A binder to this site had to cover an exposed β-sheet surface and its neighbouring loops, where aromatic and aliphatic side chains lay among charged groups. The chemical problem was to bury the nonpolar patches while giving the polar groups partners to replace the water they lost. The target was a LytTR family DNA-binding domain-containing protein from Nannocystis pusilla, and the binder was a 114-residue nanobody. All structures and effects reported here were computed, not measured.

Target sequence: MTTWLERVAVTLGKRTIFVATASIDWLAASANYVELHVGAEVHLLRTTLSALEAQLDPRVFVRIHRSYAVRLDAVKELRSVGAGEYRAILAVGVELPVSQRYRDRLP

Starting nanobody: QVQLQESGGGLVQAGGSLRLSCAASGSIGNIIRGGWYRQAPGKQREFVAISINGETVYAGSVKGRFTISRDNAKNTVYLQMNSLEPEDTAVYYCNVLAEDVLYWGQGTQVTVSA

The two are predicted to dock like this:
Amino acid sequence: MTTWLERVAVTLGKRTIFVATASIDWLAASANYVELHVGAEVHLLRTTLSALEAQLDPRVFVRIHRSYAVRLDAVKELRSVGAGEYRAILAVGVELPVSQRYRDRLP
Amino acid sequence: QVQLQESGGGLVQAGGSLRLSCAASGSIGNIIRGGWYRQAPGKQREFVAISINGETVYAGSVKGRFTISRDNAKNTVYLQMNSLEPEDTAVYYCNVLAEDVLYWGQGTQVTVSA
């Protein structure tokens, strides 16, 4: 049985909200936080991108940059920009850099 | 209470330029990242740009025309919008991460006439 995280608990003062991992389009490391991007919404989780990545199904979420990870089925296009570098174009319109180091983790 | 306020919106003809500013009404500490979103009437809010990790990230629809920047001394985030198109008409919102808090602005109207 796979034990991958299905919901992320995000604390907002006295409230805790639960963000479904399936709703997350992309993740960004930002100082001491990981930003969870759900459409135009942004939620902050106090963790590292590496720690969160380890809890997510690697067939669903893929690290593409030292600072970014994406949900694979949110990616509309991979575009080469020369010199072994790529951009991931998400269905929501966001363009993210794909580092050469991480390129082989994508189809 | 601290609030962000956008300014610099208005009416402009297609092909024109506007520069939006986003500033806090009080002290919010050091800005870690800034971002811009927009919402056209009857549509969902959409991502425009963020300045994060020393990098900039743009929506494909604005890349090459819009530039996000910030002035840390003034705690202000900017959006330079060039080559404006009628499809850019929307209320523009900034957000800012500072001192563990994500602040949202109140919005400024940008209208681009054909």

Residues were numbered sequentially along each chain, without an antibody numbering scheme. Each candidate carried one nanobody substitution and was compared with the reference, the best design up to that point, which was initially the starting nanobody.

## Candidate 1: I52T

Binder I52, in CDR2, packed against target S30. The predicted outcome of I52T was a loss of binding. Threonine only grazed S30, and the hydrogen bond from binder N53 to the target A29 backbone was among the contacts lost, although binder E55 gained a salt bridge to target R66. The smaller, more polar side chain probably supported this part of the loop less well.

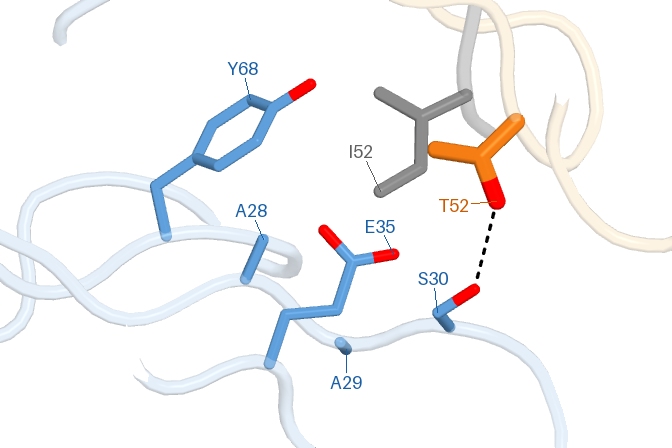
I52T near target A28, A29, S30, E35 and Y68, with the old side chain in gray, the new one in orange and target residues in blue. Dashes in these pictures mark polar contacts in a single prediction; the text goes by what most predictions agree on, which may be fewer bonds.

## Candidate 2: D100G

Binder D100, in CDR3, packed on and hydrogen-bonded to target Y33 and formed a salt bridge with target R46. With D100G, the design matched the reference in predicted binding and was not kept. Glycine lay only loosely against target Y33 and L44. The aspartate's interactions may have done little more than repay the cost of desolvating its charge.

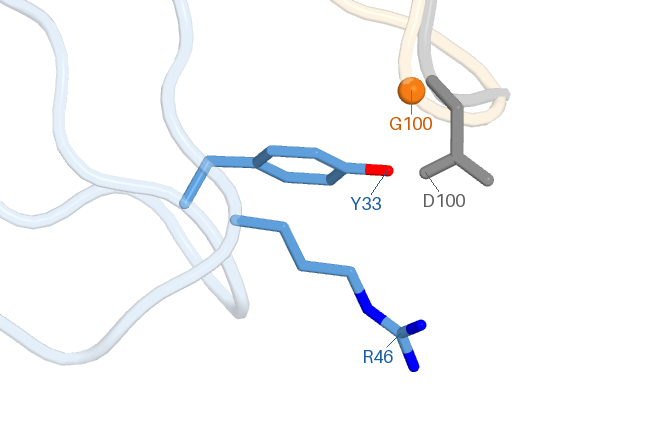
D100G with target Y33 and R46.

## Candidate 3: Y58V

Binder Y58, in CDR2, formed a backbone-to-backbone hydrogen bond with target E95. Y58V, placed in the reference, left predicted binding about where it was and was not retained. Valine preserved that bond, while binder E55 lost its hydrogen bond to target H65. A main-chain contact would not be expected to need the aromatic ring.

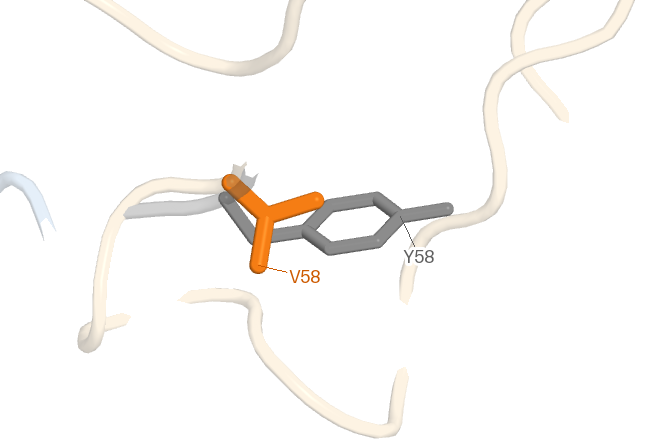
Y58V, with no target residue close enough to be drawn.

## Candidate 4: R33K

Binder R33, in CDR1, formed a salt bridge with target E35. After R33K, the reference remained by far the better predicted binder. The variant could not be placed reliably on the target. Lysine kept the positive charge, so the reach and multiple hydrogen-bond donors of arginine's guanidinium group may have been what mattered.

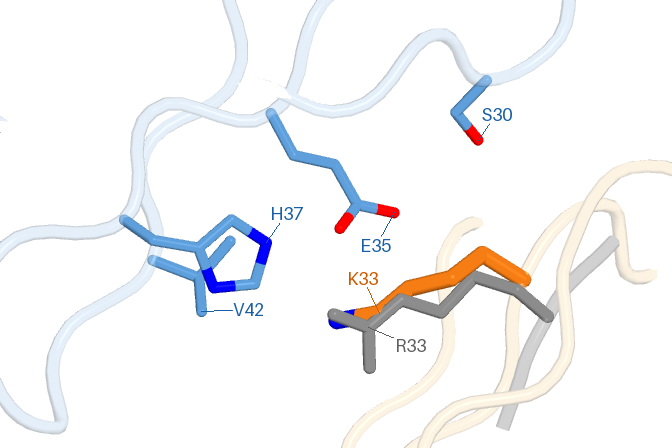
R33K with target S30, E35, H37 and V42.

## Candidate 5: I52F

I52F put an aromatic ring in place of the isoleucine that rested on target S30. The change decreased predicted affinity. Phenylalanine packed on target S67 and the nanobody shifted. Binder Y37 moved to target E35 and V42, while the framework lost its packing on target A40 and V94. The ring was probably too bulky for the original arrangement.

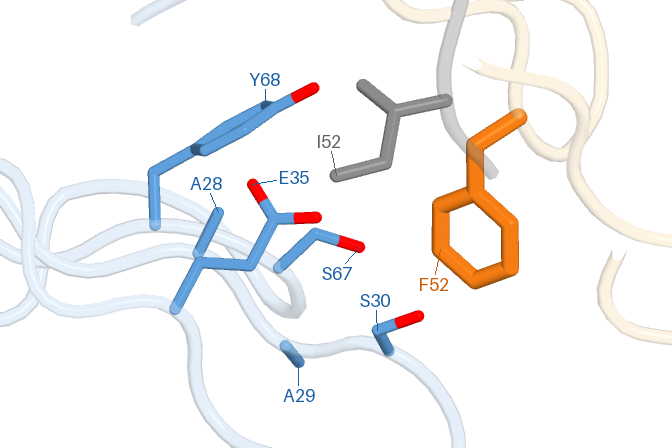
I52F with target S30, E35, S67, Y68 and nearby residues.

## Candidate 6: R33Y

R33Y exchanged the arginine paired with target E35 for tyrosine. The computed outcome was a large loss of binding. No dependable bound arrangement emerged. A neutral phenol could donate a hydrogen bond, but was presumably a poor replacement for guanidinium beside a carboxylate.

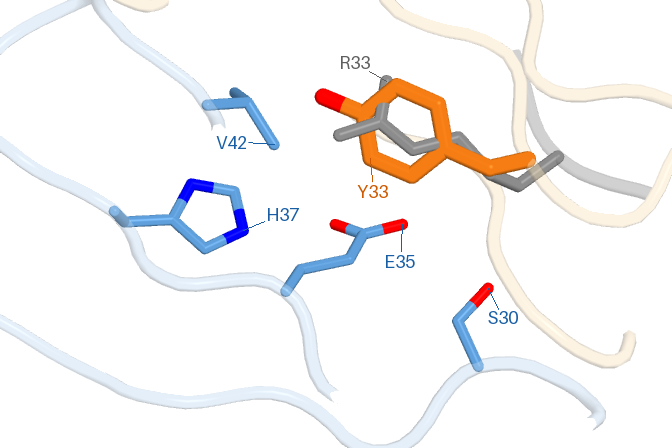
R33Y laid onto the earlier design's pose, with target S30, E35, H37 and V42.

## Candidate 7: Y58L

Y58L placed leucine at the CDR2 position whose backbone bonded to target E95. This candidate outperformed the reference in predicted binding and became the new reference. The backbone bond persisted, and the hydrogen bond from binder E55 to target H65 was lost. Valine had produced the same contact changes without a gain, so the contacts did not explain the advantage of leucine.

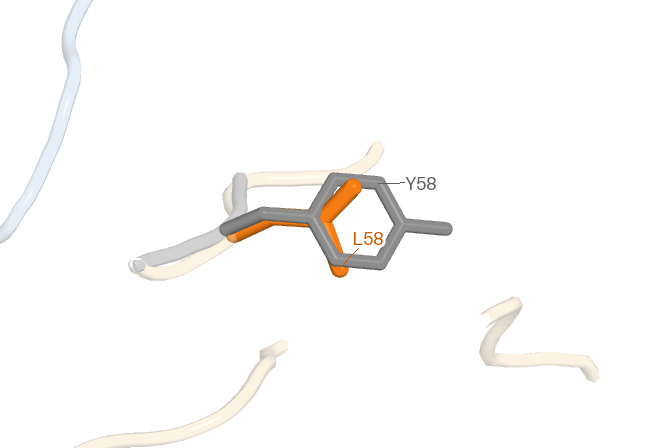
Y58L, with no target residue near enough to be shown.

## Candidate 8: N53H

Binder N53, in CDR2, hydrogen-bonded to the backbone of target A29. Introduced into the Y58L reference, N53H shifted predicted binding very unfavorably. Histidine held no persistent contact with the target. Although imidazole can form hydrogen bonds, its size and geometry probably kept it from reproducing the one made by the small amide.

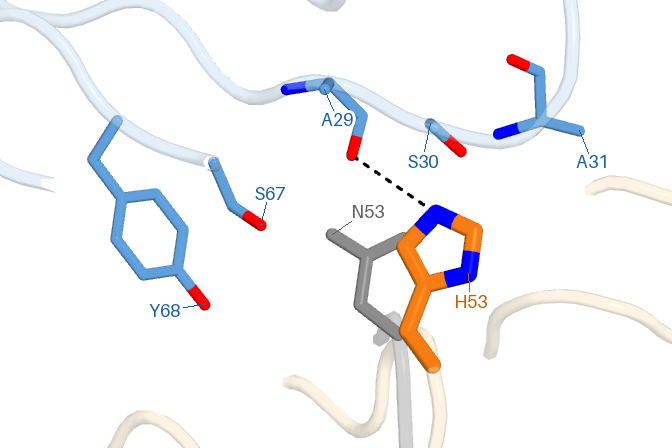
N53H with target A29, S30, A31, S67 and Y68.

## Candidate 9: L97F

Binder L97, in CDR3, made only light contact with target S30, E35 and L44. With L97F, the reference was matched as a predicted binder and stayed in place. Phenylalanine packed on target Y33 and L44, and binder L102 also reached L44, but binder D100 no longer packed on target Y33. The added nonpolar contact may have been offset by this rearrangement.

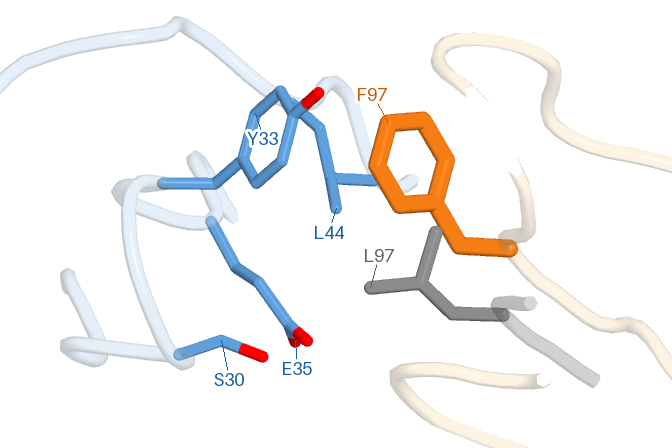
L97F with target S30, Y33, E35 and L44.

## Candidate 10: D100G

D100G was examined again, now alongside Y58L, with the aspartate still engaging target Y33 and R46. The change did not appreciably alter predicted affinity and was not carried forward. Glycine again merely brushed target Y33 and L44, which supported the inference that the aspartate contributed little on balance.

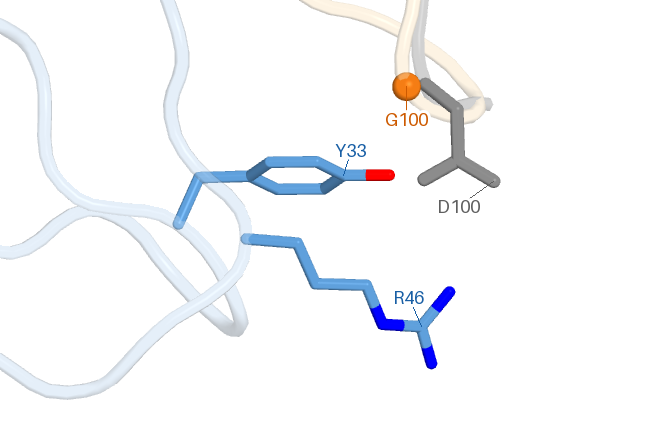
D100G in the Y58L background, with target Y33 and R46.

## Candidate 11: L97Y

L97Y replaced the leucine lying loosely against target S30, E35 and L44. The outcome was a large loss of predicted binding. Tyrosine packed on target Y33 and L44, as phenylalanine had, and binder I32 and V57 gained packing on target Y33 and W26, respectively. These contacts did not account for the loss. The extra hydroxyl may have been costly to accommodate in a position suited to nonpolar groups.

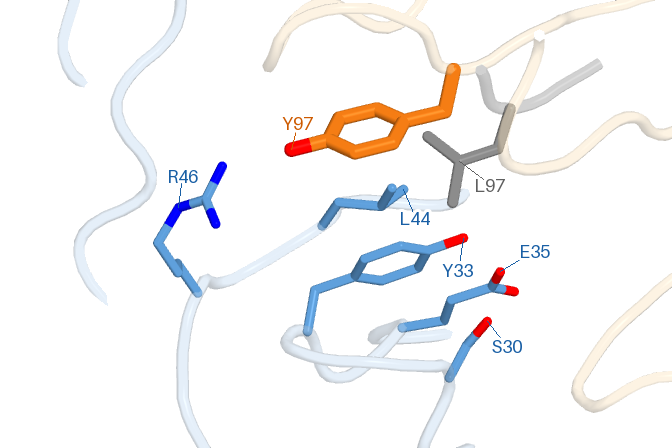
L97Y with target S30, Y33, E35, L44 and R46.

## Candidate 12: R33G

R33G removed the side chain that formed the salt bridge with target E35. In the predictions, this candidate fell far short of the reference. Its position on the target was uncertain. Glycine offered the carboxylate no side-chain partner and may also have loosened CDR1.

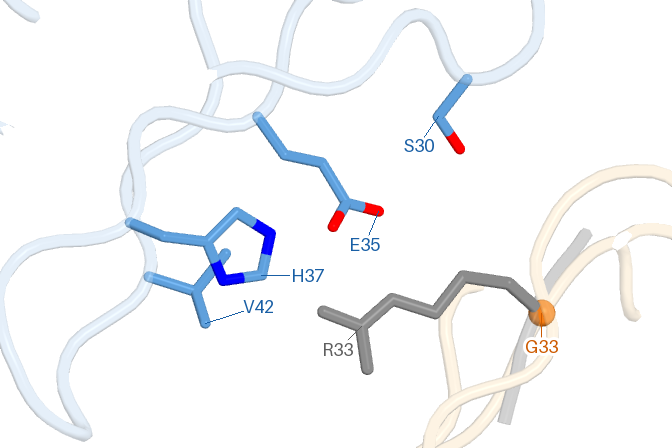
R33G laid onto the earlier design's pose, with target S30, E35, H37 and V42.

## Candidate 13: R33Y

R33Y again replaced the binder's partner for target E35, this time in the presence of Y58L. It shifted predicted binding sharply for the worse. As before, no reliable placement was found, suggesting that leucine at binder position 58 had not relieved the dependence on arginine.

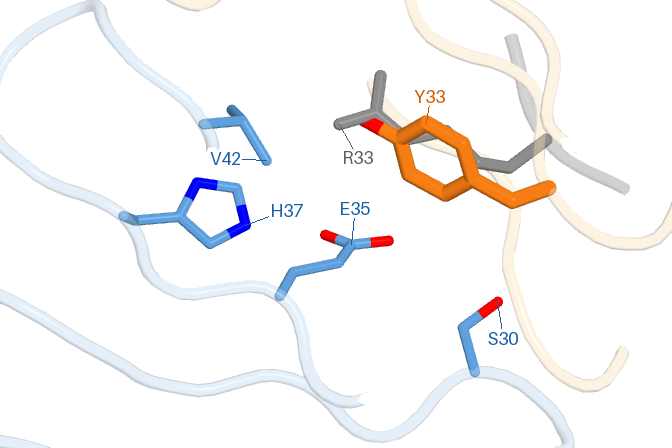
R33Y in the Y58L background, with target S30, E35, H37 and V42.

## Candidate 14: R33S

R33S put a short, polar side chain in place of the arginine bridging to target E35. The reference remained much the better binder in the predictions. Serine did hydrogen-bond to E35, and binder I32 packed on target S30, but the backbone bond between binder L58 and target E95 was lost. Reaching the glutamate was apparently insufficient without arginine's combination of charge, length and shape.

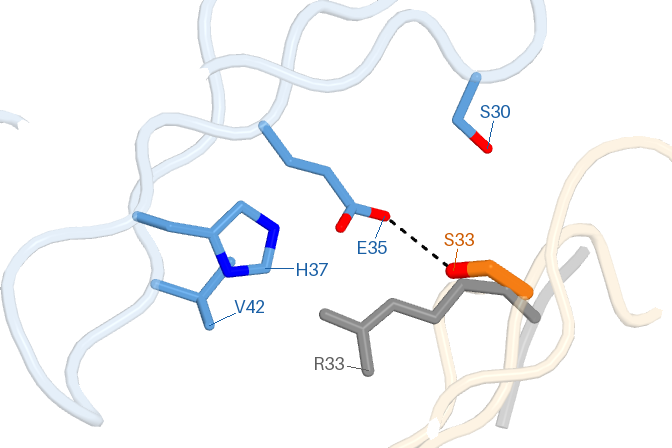
R33S with target S30, E35, H37 and V42.

## Candidate 15: N53I

N53I exchanged the asparagine bonded to the target A29 backbone for a branched hydrocarbon. The change greatly decreased predicted affinity. Isoleucine made no lasting target contact, and the bond from binder L58 to target E95 disappeared, although binder I32 gained packing on target A31. A side chain unable to hydrogen-bond probably left this part of CDR2 unanchored.

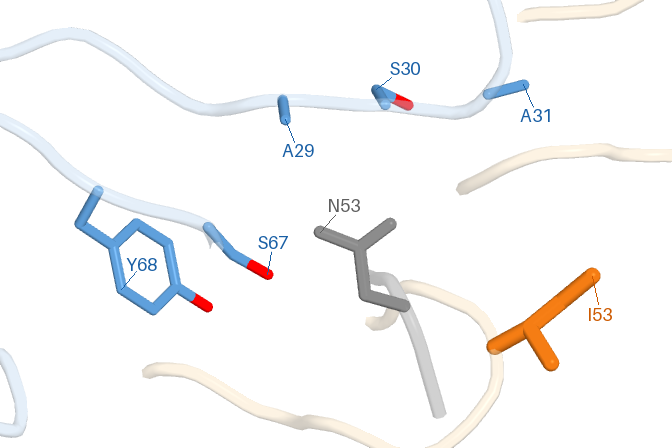
N53I with target A29, S30, A31, S67 and Y68.

## Candidate 16: I50L

Binder I50, in CDR2, packed on target W26. The predicted outcome of I50L was a gain in binding, and the design carrying both I50L and Y58L became the reference. Leucine only lightly touched target W26, E35 and H37, so closer packing did not explain the gain. Moving the branch point away from the backbone may have eased the local fit.

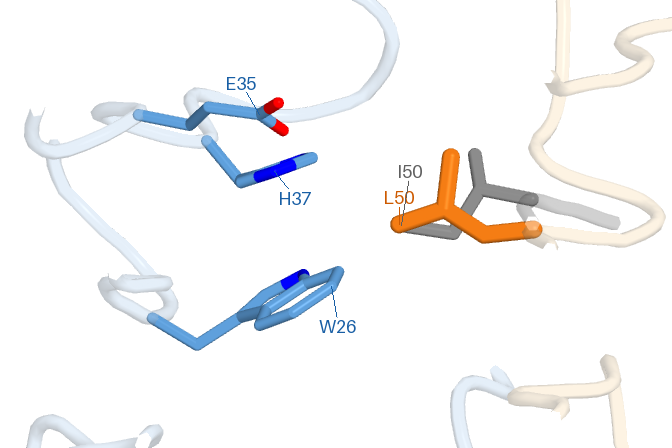
I50L with target W26, E35 and H37.

## Candidate 17: N53K

N53K introduced a long, charged side chain where asparagine still bonded to the target A29 backbone. This candidate underperformed the reference in predicted binding. Lysine found no stable partner on the target, although binder R33, L50 and I52 gained packing on target E35, W26 and S30, respectively. As with histidine and isoleucine, loss of the amide's hydrogen bond was the likely cause.

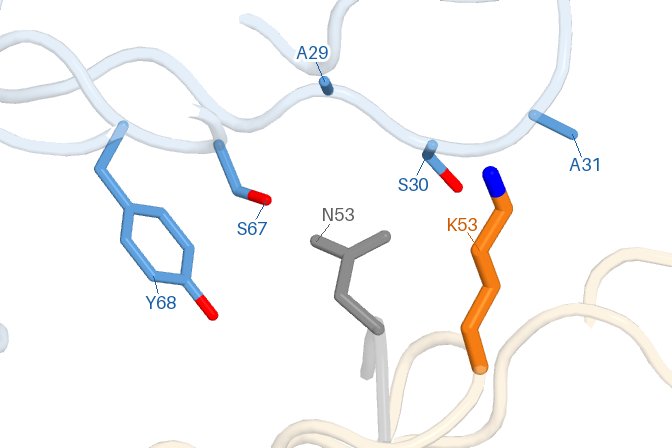
N53K with target A29, S30, A31, S67 and Y68.

## Candidate 18: L97Q

L97Q placed an amide where leucine skimmed target S30, E35 and L44. In the reference, it moved predicted binding unfavorably. Glutamine packed on target L44, and binder I52 and V57 gained packing nearby, but the amide acquired no hydrogen bond to the target. Together with the tyrosine and phenylalanine results, this suggested that polarity was tolerated less well than bulk here.

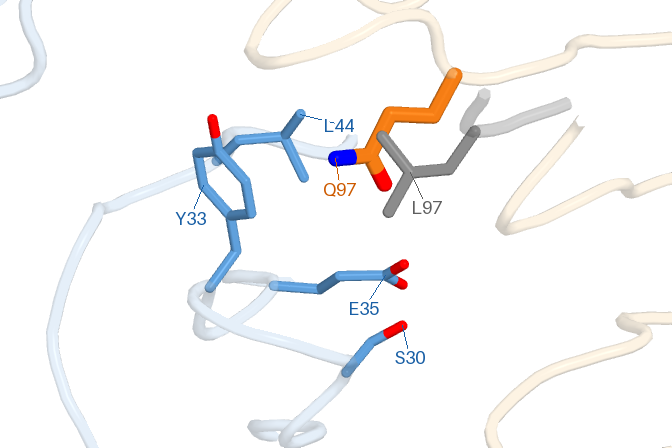
L97Q with target S30, Y33, E35 and L44.

## Candidate 19: I52S

In the current reference, binder I52 lay lightly against target A28, A29, S30, E35 and Y68. After I52S, the reference remained the far better predicted binder. Serine hydrogen-bonded to target S30, and binder N53 gained a bond to the target A31 backbone. These additions apparently could not replace isoleucine's nonpolar volume, which probably filled the space better than the smaller serine and threonine or the larger phenylalanine.

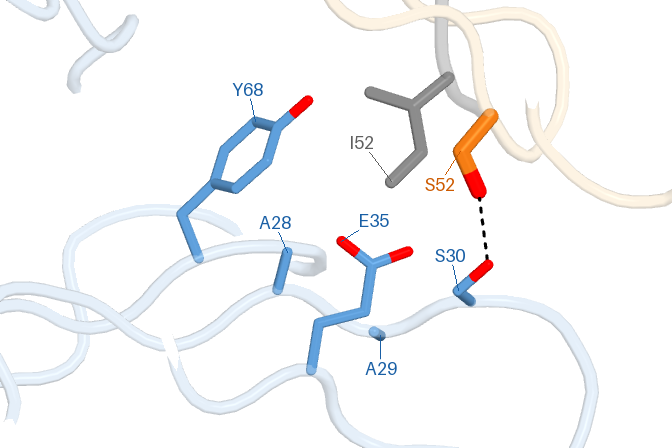
I52S with target A28, A29, S30, E35 and Y68.

## Final design and requirements of the site

The best design overall was candidate 16, which carried I50L and Y58L. It was predicted to bind better than the starting nanobody, and its interface was modelled with confidence.

Final nanobody: QVQLQESGGGLVQAGGSLRLSCAASGSIGNIIRGGWYRQAPGKQREFVALSINGETVLAGSVKGRFTISRDNAKNTVYLQMNSLEPEDTAVYYCNVLAEDVLYWGQGTQVTVSA

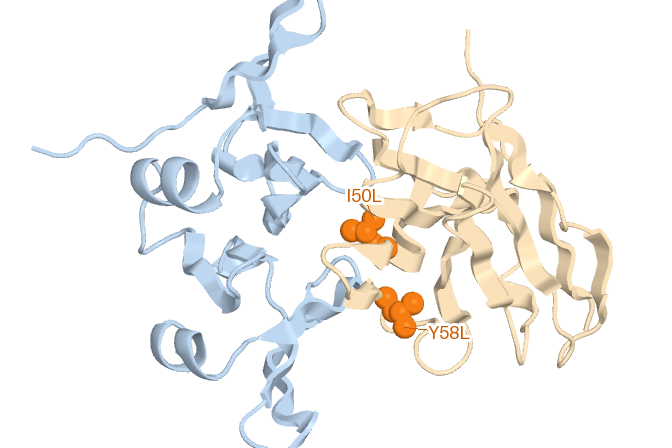
The final complex, with the target in pale blue, the binder in pale orange and the side chains at I50L and Y58L as orange spheres.

The modelled interface extended across all three CDRs and the framework. Binder L58 and G60 formed backbone bonds with target E95 and G93, and binder K63 paired with E95 despite lying near the like charge of target R87. Binder E55 hydrogen-bonded to target Y68. Packing came from binder I32 on target A31, Y37 and R45 on target A40, F47 on target V94, V57 on target L96, and L102 on target V42. Apart from position 58, these positions were not varied, so their side-chain preferences remained unknown.

The predictions most clearly favored two polar anchors on the binder: arginine at position 33, paired with target E35, and asparagine at position 53, bonded to the target A29 backbone. Every replacement tried at either position weakened predicted binding, even lysine for arginine. Around these anchors, they favored medium-sized aliphatic side chains, with isoleucine at 52 and leucine at 50 and 58, although the contacts explained neither leucine gain. Position 97 accepted leucine or phenylalanine, and position 100 tolerated glycine despite the aspartate's contacts with target Y33. The predictions argued against disturbing either anchor, placing a small polar or bulky aromatic residue at 52, or introducing a polar group at 97, even where the substitution added contacts.